The binder covers a patch of strands and an adjoining helix on its target, a ubiquitin-like domain-containing protein from Solanoideae. The strands offer backbone for hydrogen bonding alongside aromatic and aliphatic side chains, while the helix presents charged ones.

Target sequence: MEGNKRNKRPFEEPSDKNHINLKIKSQDGTFMYYKVKPTSIMKRIFMSYSERKQILNYKTVRFLYNGNRVSSRSTVNQLGLEDGDEIDAMLDQEGGGFAN

Starting nanobody (VHH): EVQLVESGGGLVQPGGSLTLSCAASGSWLNVKFMAWYRQAPGKKRELVAGILFDGIAIYMDSVKGRFTISRDNAKNSVYLQMNSLRAEDTAVYYCAAEVLVPGLHTYWGQGTLVTVSS

Predicted structure:
Amino acid sequence: MEGNKRNKRPFEEPSDKNHINLKIKSQDGTFMYYKVKPTSIMKRIFMSYSERKQILNYKTVRFLYNGNRVSSRSTVNQLGLEDGDEIDAMLDQEGGGFAN
Amino acid sequence: EVQLVESGGGLVQPGGSLTLSCAASGSWLNVKFMAWYRQAPGKKRELVAGILFDGIAIYMDSVKGRFTISRDNAKNSVYLQMNSLRAEDTAVYYCAAEVLVPGLHTYWGQGTLVTVSS
């Protein structure tokens, strides 16, 4: 009963429209843009972000949506994320945690 | 070993378009991520766009909306469609493939030059 894209008429269908664009905002104010499917699992997105930012363990990053921590086990769809939504990435305190 | 061959670079006018191609060949390790990086003279190499094997695409802010990355899993190839090119897009563009082995391993192509000039 909840939350859906309303029924669509026939003829609406570019298949790429089944992707949404998410942006992850880093603490330095920069963004990384992710084009994902509604079925994408957030863990894959968070791991990718951490790898690109050279963060050793993605679990040390707090990923927040509207101030609330996002479960890495949820899909994009389960979280109700929509095109253009922003996730904040905050590295609280892994003092010396990026060892190299 | 993965070998990467880029193509499609060249001279183009501002506002123009180019398509870069990168074909991966060799033994098929678990390639998890393919990407385009670029390096302008005097600057560090920077990520431009990347794509996971399941289709999740990543774009840097400077190219979002102008560049599109895509891949053909059957050919282990990745493409970068570059539209609305600007002088600041002038750089050597490198294809990269990240492979999961014990640790993360990145393979690089030799680069293809893109020059945006009147």

Numbering is sequential along each chain and follows no antibody scheme. At the start, the binder's CDR2 pairs with the strand bearing target Tyr33 and Lys35, and binder Asp54 and Glu98 form salt bridges with target Arg44 and Arg52, respectively. Every structure and every effect on binding here is computed from a model of the interface, not measured.

## Design 1: I56L

What happens to predicted binding with I56L is that it drops sharply. Binder Ile56, in CDR2, rests against target Tyr34, Val36 and Ser40, whereas the leucine variant cannot be placed reliably. Both side chains are hydrophobic and equal in size, so shape probably matters here.

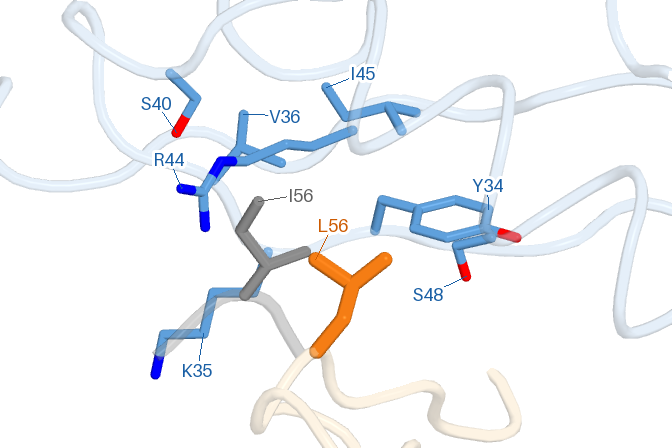
I56L near target Tyr34, Val36 and Ser40, with the old side chain gray, the new one orange and target residues blue. Only one of the repeated predictions is pictured each time, with dashes for its possible hydrogen bonds; the discussion ignores those that don't recur across predictions.

## Design 2: Y59R

Predicted affinity after Y59R is reduced. Binder Tyr59, in CDR2, shares a backbone hydrogen bond with target Tyr33, and with arginine the binding arrangement becomes uncertain. Arginine has the same backbone groups, which suggests that the tyrosine ring helps support the pairing.

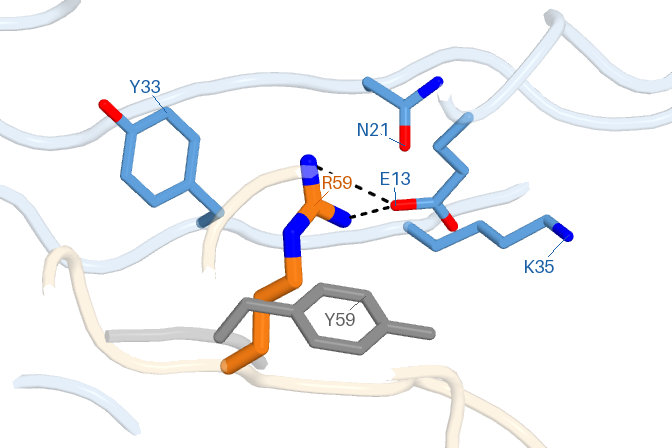
Y59R with target Asn21, Tyr33 and Lys35.

## Design 3: I58L

The binder is next modified through I58L, and its computed affinity rises. This CDR2 position keeps its contact with target Tyr34 and now also reaches target Arg52, while binder Met60 settles against target Met32. Leucine branches farther from the backbone, which may suit this surface better. I58L is carried forward.

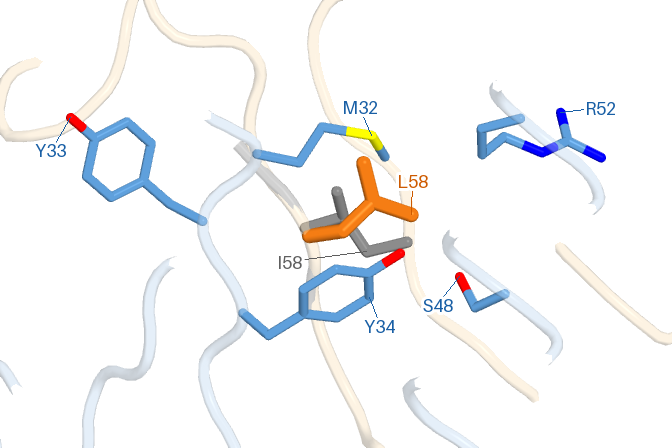
I58L among target Met32, Tyr34 and Arg52.

## Design 4: F33D

Introduced into CDR1, F33D is a predicted setback for binding. Binder Phe33 lies against target Arg52, while aspartate gives up that contact and puts a negative charge near target Glu51. The salt bridges from binder Lys32 to Glu51 and binder Glu98 to Arg52 also disappear. New contacts from binder Leu52 and Ile56 to target Arg44 and Ser40, respectively, apparently cannot compensate.

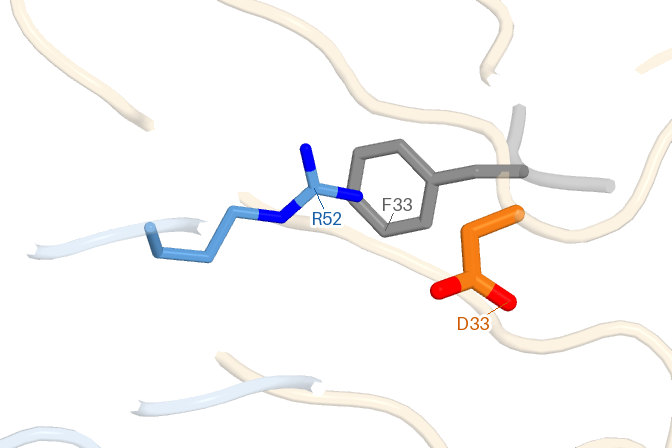
F33D beside target Arg52.

## Design 5: E98Y

Relative to the best design so far, E98Y is predicted to strongly disfavor complex formation. Binder Glu98, in CDR3, pairs with the positive charge of target Arg52. Neutral tyrosine cannot form that salt bridge, which may be why no convincing complex emerges.

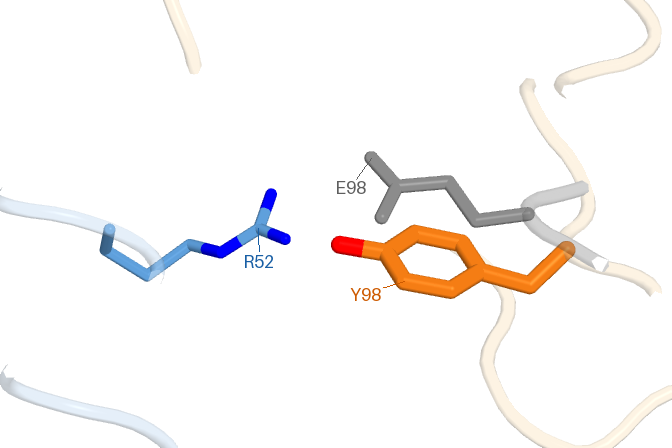
E98Y beside target Arg52, with the variant laid onto the earlier design's pose.

## Design 6: F53Y

It would seem that F53Y leaves modelled affinity about where it was. Binder Phe53, in CDR2, leans on target Arg44, while tyrosine makes no lasting contact with the target. That packing appears to contribute little, and Phe53 stays.

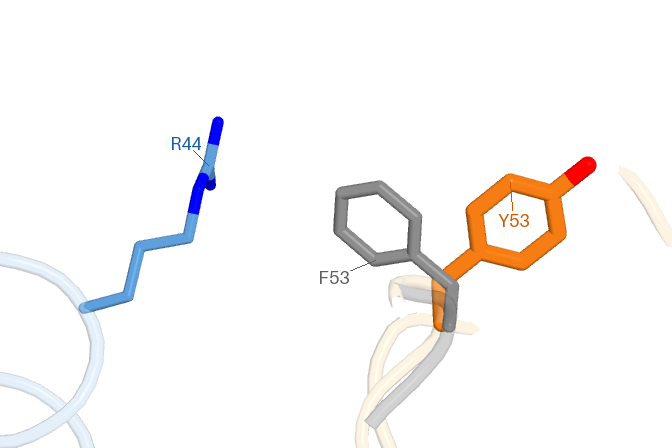
F53Y next to target Arg44.

## Design 7: A57M

With A57M, predicted binding goes up. Binder Ala57, in CDR2, forms a backbone hydrogen bond with target Lys35. Methionine keeps it and adds packing against the same lysine, whose long hydrocarbon stem is a plausible partner for a flexible, nonpolar side chain. A57M joins I58L in the best design so far.

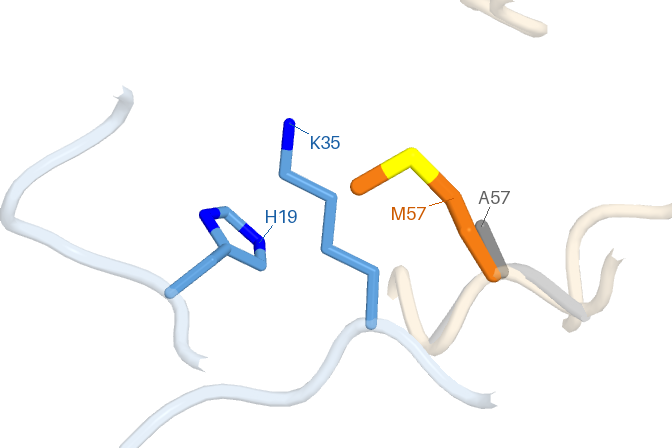
A57M with target His19 and Lys35.

## Design 8: F33E

Affinity after F33E is computed to be lower. Glutamate replaces the binder ring's packing against target Arg52 with a salt bridge, but sits near the like charge of target Glu51. Binder Glu98 loses its own bridge to Arg52, and binder Leu58 parts from target Met32 and Arg52. The new charge pair seems to cost more than it adds.

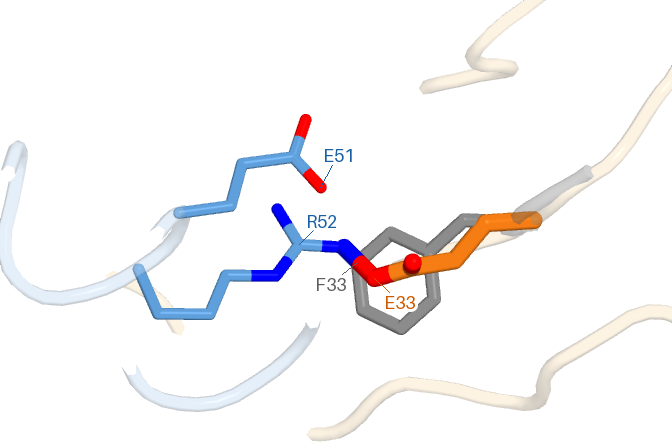
F33E near target Glu51 and Arg52, with the old binder laid onto the new pose.

## Design 9: E98W

When the binder is modified through E98W, its predicted affinity falls steeply. Tryptophan lies against target Arg52 in place of the salt bridge, and the bridge from binder Lys32 to target Glu51 goes too. Aromatic packing looks a poor replacement for charge at this position.

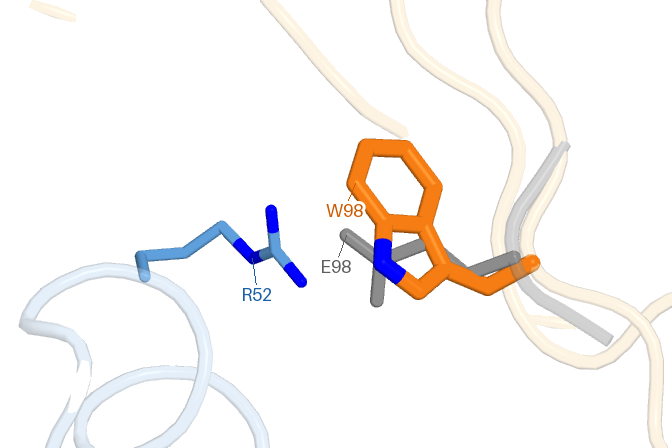
E98W beside target Arg52, with the old binder superimposed on the new pose.

## Design 10: Y59D

Introduced into this binder, Y59D is a large setback for modelled binding. The backbone hydrogen bond to target Tyr33 survives, but binder Asp61 no longer packs against that residue, and binder Leu58 loses target Met32 and Arg52. Together with Y59R, this suggests that Tyr59 helps hold its neighbors in place.

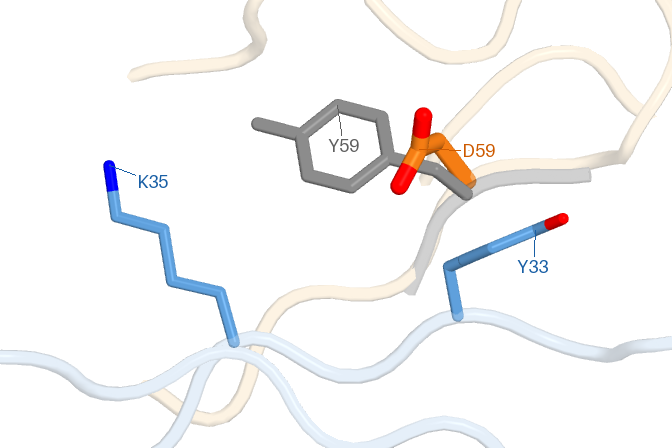
Y59D with target Tyr33 and Lys35.

## Design 11: D54S

Relative to the best design so far, D54S seems to leave predicted complex formation essentially unaffected. Binder Asp54, in CDR2, forms a salt bridge with target Arg44, and serine finds no stable partner. The bridge may gain little over what its charges would get from water. Asp54 is retained.

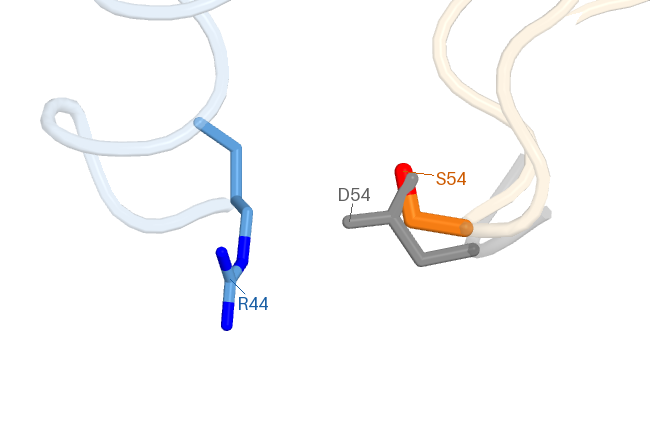
D54S next to target Arg44.

## Design 12: E98M

It would seem that E98M leaves expected affinity much lower. The binder's bridge to target Arg52 is gone, and methionine makes no persistent contact in its place. Since a slender side chain fares badly just as the aromatic ones do, lost charge is a likelier cause than bulk.

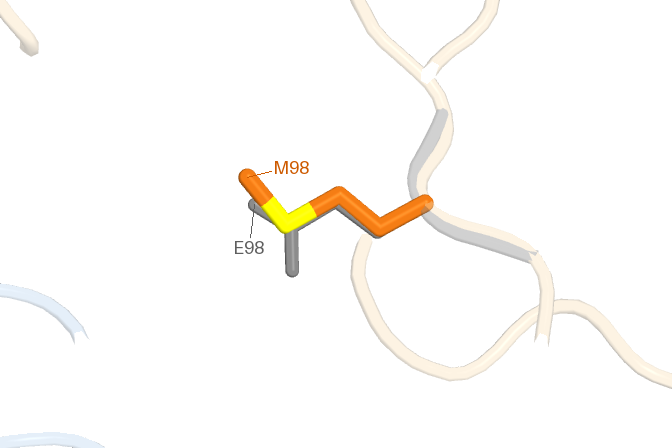
E98M, with the old binder laid onto the new pose and no target residue near enough to draw.

## Design 13: D54T

What happens to computed binding with D54T is that it roughly stays put. Threonine rests against target Arg44 where the binder's aspartate forms a salt bridge. As with serine, the charge appears dispensable, but the substitution brings no clear gain and is not kept.

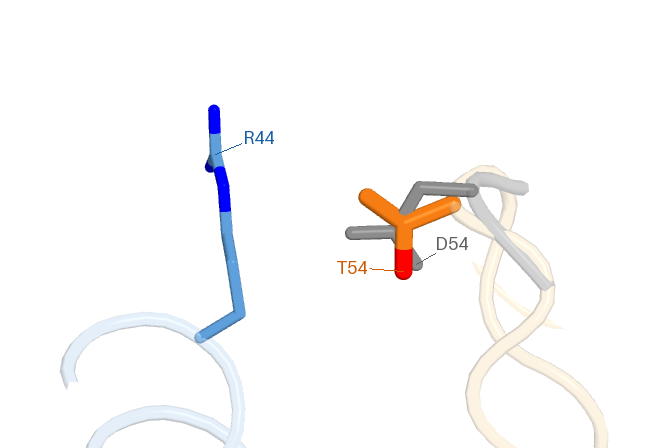
D54T beside target Arg44, with the old binder superimposed on the new pose.

## Design 14: L58D

Predicted affinity after L58D is greatly reduced. Binder Leu58 touches target Met32, Tyr34 and Arg52, while the aspartate variant has no dependable placement. Despite the nearby arginine, a short, charged side chain probably suits this largely nonpolar spot poorly.

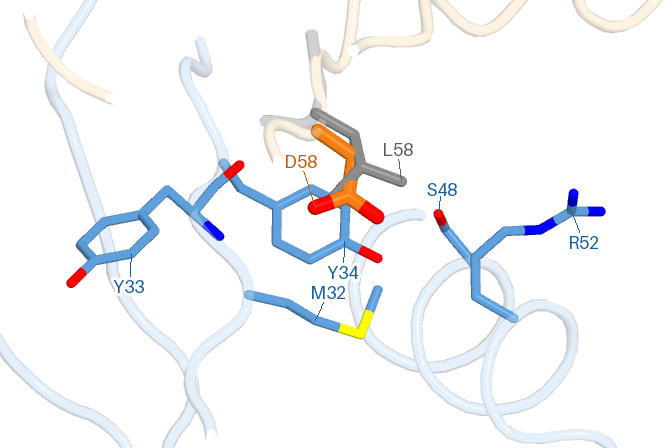
L58D among target Met32, Tyr34 and Arg52, with the variant laid onto the earlier design's pose.

## Design 15: L58I

Through L58I the binder regains its original residue, and its modelled affinity falls. Isoleucine keeps the contact with target Tyr34 but misses Met32 and Arg52. This mirrors design 3, indicating that leucine's advantage persists with binder Met57 next door.

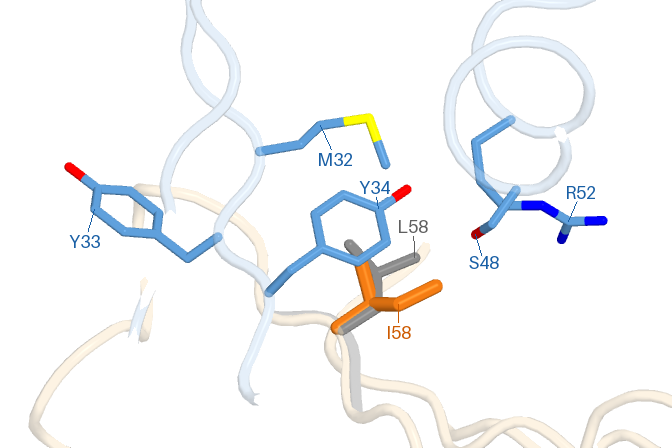
L58I among target Met32, Tyr34 and Arg52.

## Design 16: I56E

Introduced into CDR2, I56E is a major setback for predicted binding. In the best design so far, Ile56 nestles against target Tyr34, Val36 and Arg44, and with glutamate no trustworthy complex is found. Burying a charge there likely costs more than pairing with Arg44 could repay.

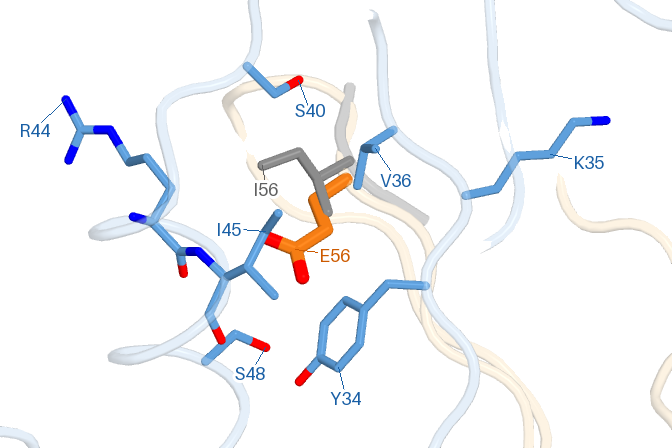
I56E near target Tyr34, Val36 and Arg44, with the variant superimposed on the earlier design's pose.

## Design 17: M57T

Relative to the best design so far, M57T is expected to strongly disfavor complex formation. Threonine preserves the backbone hydrogen bond with target Lys35 but not the packing, and binder Leu58 loses touch with target Met32 and Arg52. A short side chain branched near the backbone may both lack reach and disturb its neighbor.

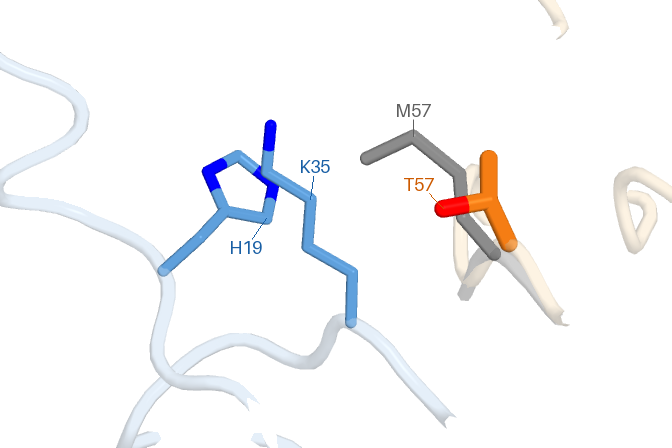
M57T with target His19 and Lys35.

## Design 18: L52R

It would seem that L52R leaves predicted affinity far lower. Binder Leu52, in CDR2, only grazes target Arg44 and Ser48, yet the arginine variant cannot be positioned with any certainty. Such light contacts do not explain the drop, though crowding or repulsion from Arg44 might.

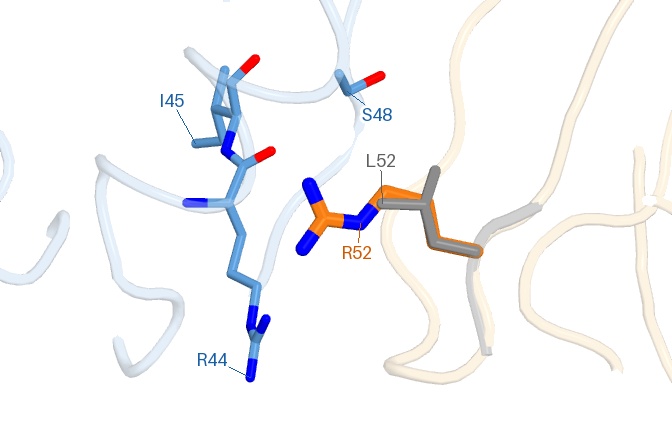
L52R near target Arg44, Ile45 and Ser48, with the variant laid onto the earlier design's pose.

## What the predictions favor

The best design overall carries A57M/I58L. It is predicted to bind far better than the starting nanobody, and its interface is modelled with confidence.

Final sequence: EVQLVESGGGLVQPGGSLTLSCAASGSWLNVKFMAWYRQAPGKKRELVAGILFDGIMLYMDSVKGRFTISRDNAKNSVYLQMNSLRAEDTAVYYCAAEVLVPGLHTYWGQGTLVTVSS

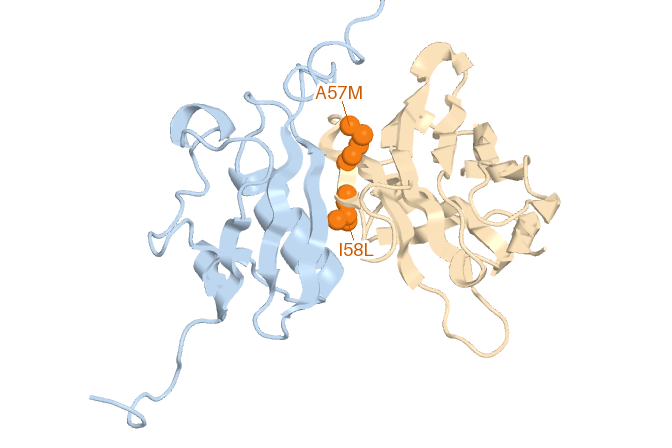
The whole final complex, with the target pale blue, the binder pale orange and the A57M/I58L side chains as orange spheres.

The predictions favor a binder whose CDR2 pairs its backbone with target Tyr33 and Lys35 and surrounds that pairing with well-fitted, mostly nonpolar side chains. Among the residues tried, that means Ile56 against target Tyr34 and Val36, a long Met57 along target Lys35, Leu58 across target Met32, Tyr34 and Arg52, and an aromatic Tyr59. On the helix, target Arg52 is best met by both the ring of binder Phe33 and the negative charge of binder Glu98. Binder positions 53 and 54, near target Arg44, tolerate the modest changes tried.

The predictions argue against acidic residues at binder positions 33, 56, 58 and 59, arginine at 52 or 59, threonine at 57, and uncharged replacements for Glu98. Even isomers should not be treated as interchangeable, since the modelled interface prefers isoleucine at position 56 and leucine at position 58.